Student: The target is the molybdopterin synthase sulfur carrier subunit from Opitutae: MQITFRYTSQLATAAGAAEEMVEVENGSSLVDLLRDLAAKHDTDFSKFVVDKDGNVAPTLVVAVNGSQVSFEELVSLDKDSEVMLITPMSGG

The starting nanobody, numbered sequentially along its chain, is: QVQLQESGGGLVQPGGSLRLSCAASGSISSYLSLGWYRQPPGKQREWVATISRSGVTMYADSVKGRFAISRDNAKNTVYLQMNDLKPEDTAVYYCNAFLPDDRSWGQGTQVTVSS

Predicted complex (target, then binder):
Amino acid sequence: MQITFRYTSQLATAAGAAEEMVEVENGSSLVDLLRDLAAKHDTDFSKFVVDKDGNVAPTLVVAVNGSQVSFEELVSLDKDSEVMLITPMSGG
Amino acid sequence: QVQLQESGGGLVQPGGSLRLSCAASGSISSYLSLGWYRQPPGKQREWVATISRSGVTMYADSVKGRFAISRDNAKNTVYLQMNDLKPEDTAVYYCNAFLPDDRSWGQGTQVTVSS
């Protein structure tokens, strides 16, 4: 299945693109996808996505198909999805 | 910090296959993700594929459908199966182990795709 990651503000700048599309296996864990996404990019990107323990950064807002998600429970993707990553504004 | 050593590179004809291995000196299970990168001649290093701790994979568009990343935690090894190789796949291939504060790189293995 295809996942489209969309970025705002500082993440888009750090990624060099407003969005990226990746092919993933059905049932993939969103947290693991975010860890892989952080791994492919530089520290300027990864610092907004994962904390030092590899958990989703507490300041990152993640929306799947327009609905904000929480990482208190496992989030798995089982269809083509749009995942928006929203960072705090600069100066914040 | 883990030490990484790539192997399995070589000269292959277009359309051929190679399997790269990356042996780690210690446990790979603690890293968030493992990855393969490549540096073509005269170009910057570029991302190829990543695999998470739980086995979730991502691929660069240029290798999707042709390359497969996998891992064997018991052997502390990550693999890159490369099929349908093209001359543009010619590069030094590097293995990488990712933690936010600790990125480990291998020394690289040369892959040359030429007739």

Tutor: Every structure and every shift in binding here comes from computation, with no measurement to confirm it.

Student: The first candidate is S33→A in the binder's CDR1, where serine hydrogen-bonds to target D36. What happens?

Tutor: It is predicted to improve binding and becomes the parent sequence. Alanine only grazes target R35, D36 and A39, and binder L32 loses its packing on R35. The contacts don't explain the gain, though burying a hydroxyl may cost more than its bond repays.

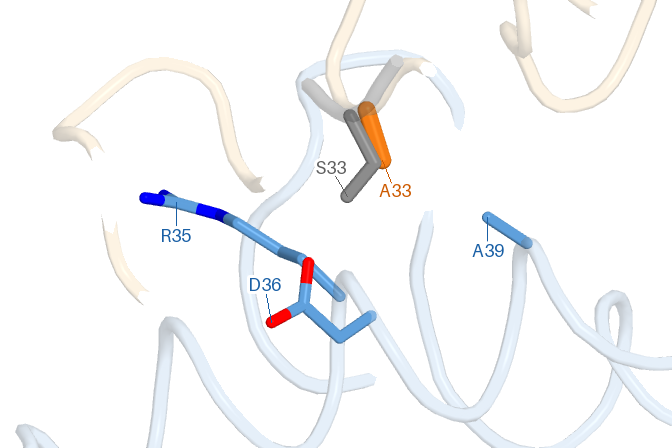
S33→A beside target R35, D36 and A39, with the old side chain gray, the new one orange and target residues blue. Each close-up shows one of several predicted models, with close polar atoms joined by dashes; some don't hold up in repeat predictions, and the text doesn't count them.

Student: What about S54→N and V56→F in CDR2, with P100→G in CDR3? S54 hydrogen-bonds to target D32, V56 rests against D32 and L33, and P100 against K52.

Tutor: This candidate is far less likely to bind, by the model, so the parent stays. No reliable bound arrangement emerges. Larger CDR2 residues might crowd the target helix, or glycine might loosen CDR3, but the effects can't be separated.

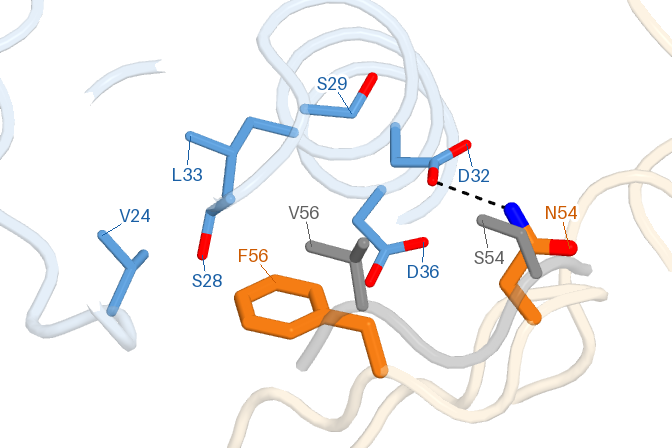
V56→F and S54→N near target S28, D32, L33 and D36.

Student: And I51→R, T57→Y and F98→W? In CDR2, I51 brushes target D36, and T57 brushes E23 through E25 and D36. In CDR3, F98 lies against A38, A39 and S46.

Tutor: Together they are predicted to diminish binding sharply and are dropped. The complex is too uncertain to read contacts from. All three add bulk, which may not fit, but none can be blamed individually.

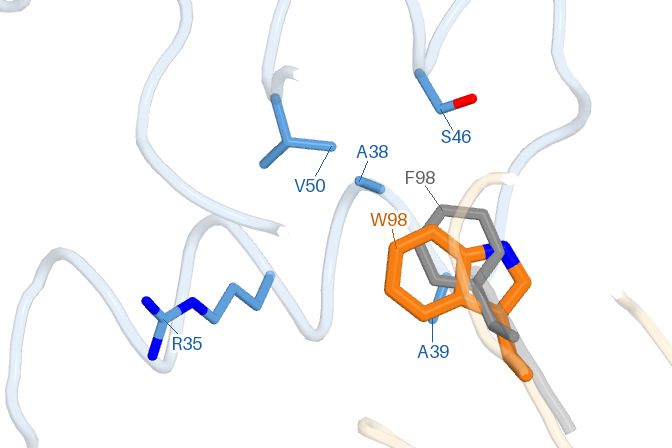
F98→W near target A38, A39 and S46.

Student: Suppose we combine S29→A, A33→S and L99→G. Binder S29 and L99 have no steady target contact, while A33 grazes R35, D36 and A39.

Tutor: That is predicted to impair binding, and the parent is unchanged. Serine regains its hydrogen bond to target D36, and the other two positions stay out of contact. This fits the earlier preference for alanine at 33, although the other mutations could contribute.

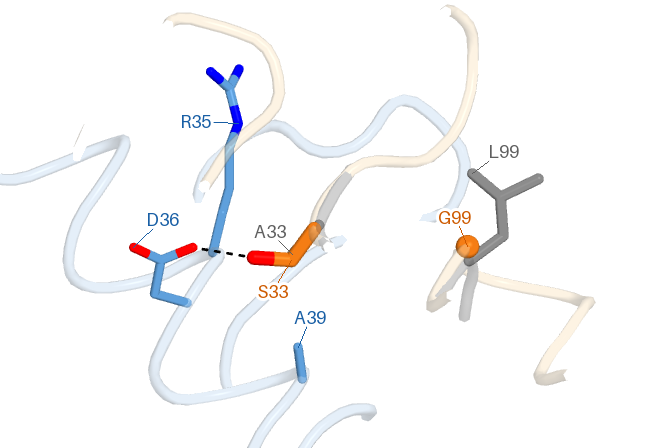
A33→S and L99→G, with target R35, D36 and A39.

Student: How about Y59→W, F98→Y and L99→G? Y59, in CDR2, skims target V22 and E23. F98 meets A38, A39 and S46, and L99 has no lasting partner.

Tutor: The combination is predicted to boost binding, and all three enter the parent sequence. W59 lies along target E23, V24 and E25, with a backbone-to-backbone hydrogen bond to E23. Y98 keeps phenylalanine's partners, and G99 has none. The broad indole covering a strand edge is a plausible reason, but no mutation is isolated here.

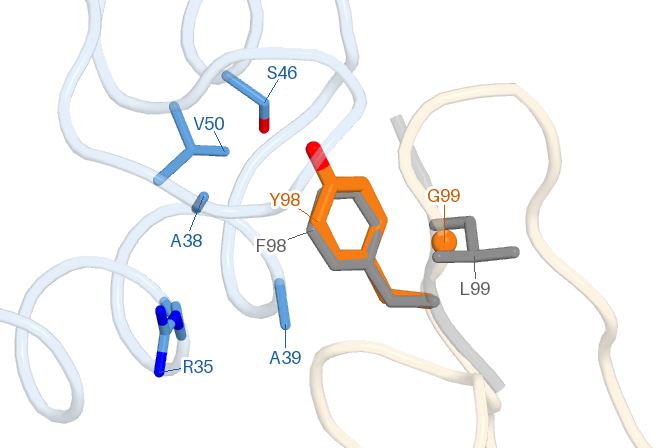
F98→Y and L99→G, with target A38, A39 and S46.

Student: What does Y98→I do? The tyrosine sits against target A38, A39 and S46.

Tutor: By the model, this candidate is less likely to bind, so tyrosine stays. Isoleucine packs only on A39, and binder framework residue Y37 loses its hydrogen bond to the A39 backbone. A short, branched side chain probably can't span what the flat ring covers.

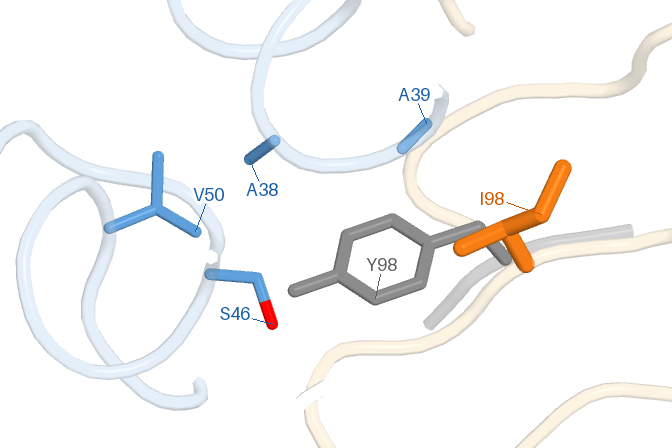
Y98→I beside target A38, A39 and S46.

Student: Take I51→M with D101→T and R103→W in CDR3. I51 brushes target D36, D101 brushes K52, and R103 hydrogen-bonds to the backbone of A39 and H41.

Tutor: The set is predicted to diminish binding and is left behind. M51 still brushes D36, T101 has no steady contact, and W103 packs against A39, H41 and D42 without arginine's hydrogen bonds. Losing those bonds may be the cost, but three things change at once.

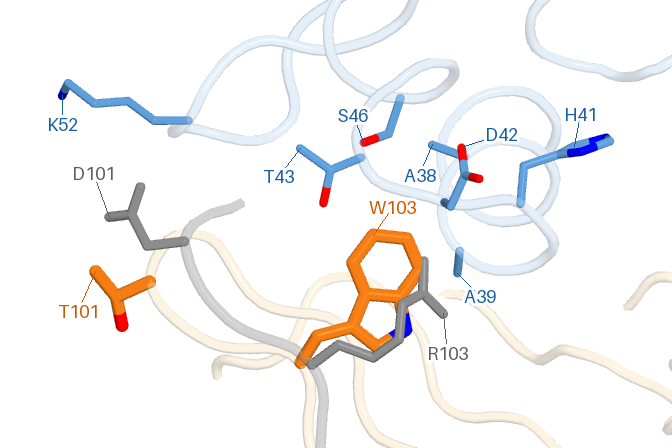
R103→W and D101→T near target A39, H41, D42 and K52.

Student: And D101→M alone, replacing that light touch on target K52?

Tutor: Predicted binding is about the same, and the parent keeps aspartate. Methionine finds no steady partner. The acid apparently gains little from the nearby lysine.

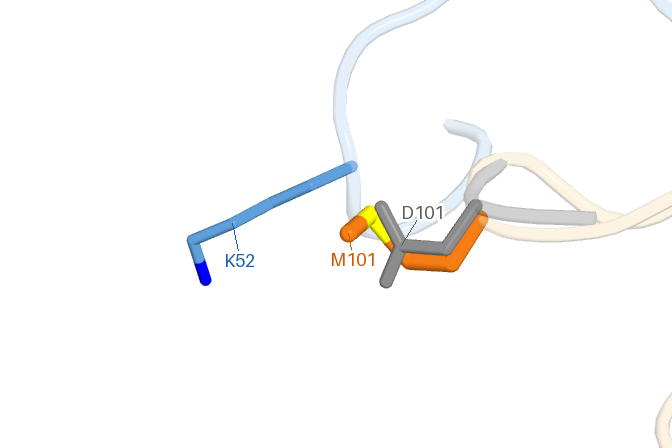
D101→M near target K52.

Student: What about P100→Y, where proline leans on target K52?

Tutor: The mutation is predicted to improve binding and joins the parent sequence. Tyrosine stretches across target V50, D51 and K52. Binder R53 also gains a hydrogen bond to the backbone of target D53, and binder R103 to that of A38. The ring likely covers more of this loop and may help seat its neighbors.

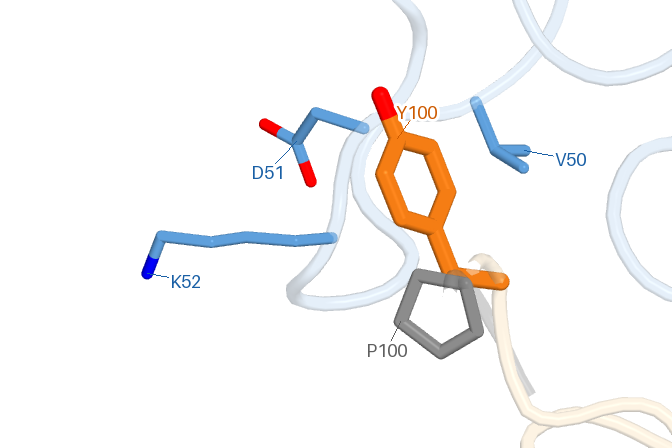
P100→Y beside target V50, D51 and K52.

Student: How does Y98→N fare, replacing the ring against target A38, A39 and S46?

Tutor: It is predicted to impair binding and isn't kept. Asparagine touches A39 and hydrogen-bonds to its backbone, but no longer packs on A38 or S46. Binder Y37 loses its bond to A39, and R103 its bond to A38. A small polar group seems a poor substitute for the ring's coverage.

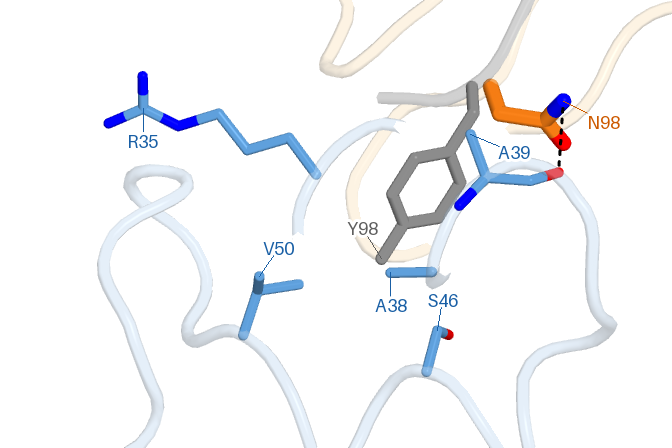
Y98→N near target A38, A39 and S46.

Student: And R103→Y? Arginine now hydrogen-bonds to target S46 and to the backbone of A38, A39 and H41.

Tutor: The model makes this candidate less likely to bind, so arginine remains. Tyrosine packs on A39 and keeps a hydrogen bond only to the H41 backbone. Helix ends expose carbonyl oxygens, and arginine's flexible reach and multiple donors probably serve them better than tyrosine or tryptophan can.

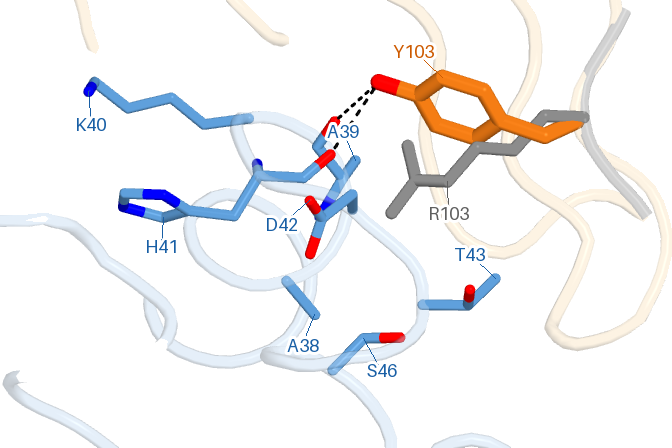
R103→Y near target A38, A39, H41 and S46.

Student: What happens with Y100→L, given tyrosine's packing on target V50, D51 and K52?

Tutor: Leucine is predicted to diminish binding, leaving the parent as it is. It keeps D51 and K52 but trades V50 for S46, while binder M58 picks up target V24. Neither leucine nor proline packs on V50, so tyrosine's reach may be what matters.

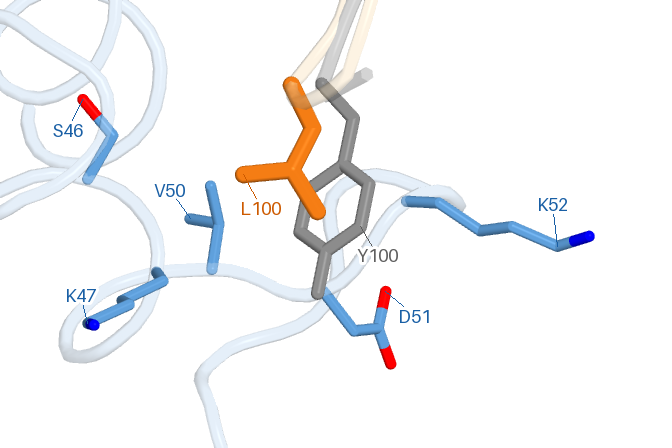
Y100→L near target S46, V50, D51 and K52.

Student: Consider N96→Q in CDR3, where asparagine only skims target A39.

Tutor: It is predicted to leave binding essentially unchanged and isn't adopted. Glutamine hydrogen-bonds to the A39 backbone and binder R103 gains packing on target D42, but binder Y37 loses a bond to the backbone of target K40. The gains and loss may cancel.

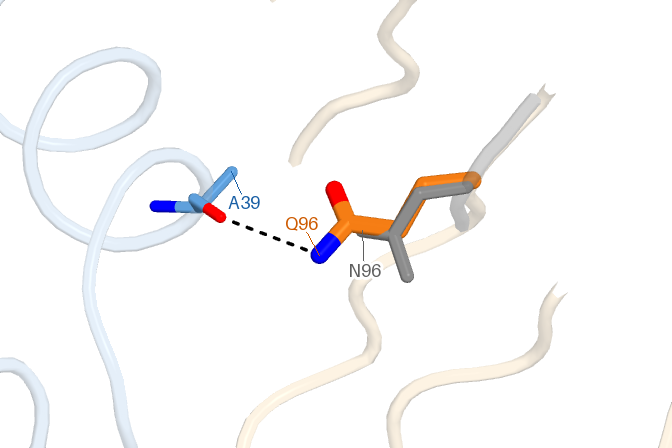
N96→Q beside target A39.

Student: What about W59→V? Tryptophan covers target E23, V24 and E25, and its backbone bonds to that of E23.

Tutor: Valine is predicted to impair binding, so tryptophan stays. The backbone bond survives, but the packing disappears, as does binder M58's contact with target K40. This suggests that the indole's surface contributes beyond the backbone pairing.

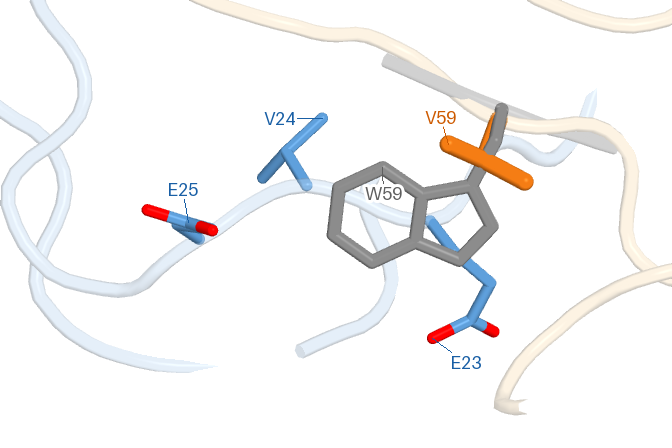
W59→V beside target E23, V24 and E25.

Student: And Y98→H, with a different ring in place of the one on target A38, A39 and S46?

Tutor: It is predicted to diminish binding greatly and is set aside. Histidine packs only on A39 and bonds to the H41 backbone. Elsewhere, binder L32 shifts from target G54 to V50, M58 from K40 to L33, and Y100 gains K47, while R103 loses its A38 bond. The smaller, more polar ring may let the whole interface shift, though the size of the drop isn't explained.

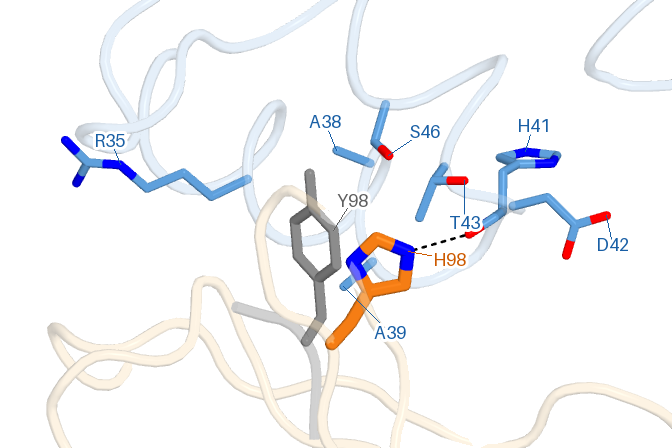
Y98→H near target A38, A39, H41 and S46.

Student: How about V56→L, where valine nestles against target D32 and L33?

Tutor: This candidate is much less likely to bind, by the model, and valine is retained. Leucine adds target S28, and binder M58 gains V24 but loses L37. Binder S52 loses both its packing and its hydrogen bond with target D32. The longer side chain probably pushes CDR2 out of place, which would also fit the earlier candidate containing F56.

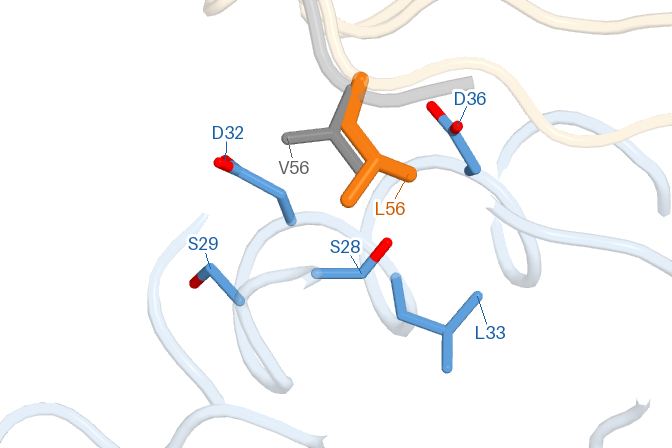
V56→L near target S28, D32 and L33.

Student: Which design comes out best overall?

Tutor: The parent carrying S33→A, Y59→W, F98→Y, L99→G and P100→Y. It has a confidently modelled interface and is predicted to improve binding greatly over the start: QVQLQESGGGLVQPGGSLRLSCAASGSISSYLALGWYRQPPGKQREWVATISRSGVTMWADSVKGRFAISRDNAKNTVYLQMNDLKPEDTAVYYCNAYGYDDRSWGQGTQVTVSS

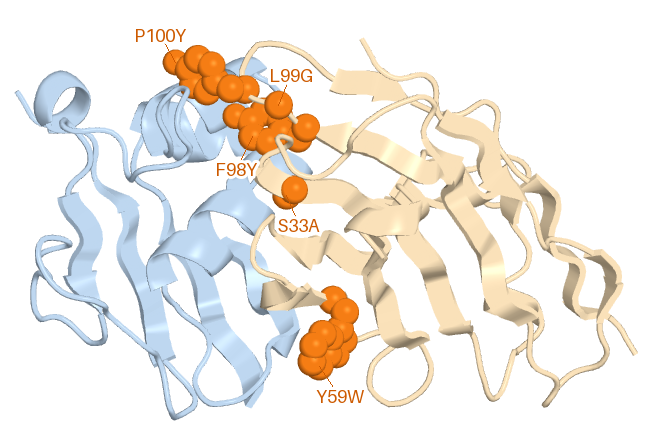
The final complex, with the target pale blue, the binder pale orange and side chains that differ from the start as orange spheres.

Student: So what does this target want from a binder?

Tutor: The predictions favor broad aromatic side chains at three binder positions: tryptophan at 59 along target E23 to E25, tyrosine at 98 over A38, A39 and S46, and tyrosine at 100 across V50 to K52. They also favor arginine at 103, donating hydrogen bonds at the target helix's end.

Along that helix, they favor compact residues, with alanine at binder position 33 and valine at 56. Binder S52 and S54 bond to target D32, while M58 and framework Y37, W47 and K64 add contacts, though none of these is tested alone. Positions 96 and 101 appear more tolerant.

The predictions argue against shrinking the three aromatics, putting a ring at 103 or enlarging 56. They also caution against valuing a new hydrogen bond without checking what its neighbors lose.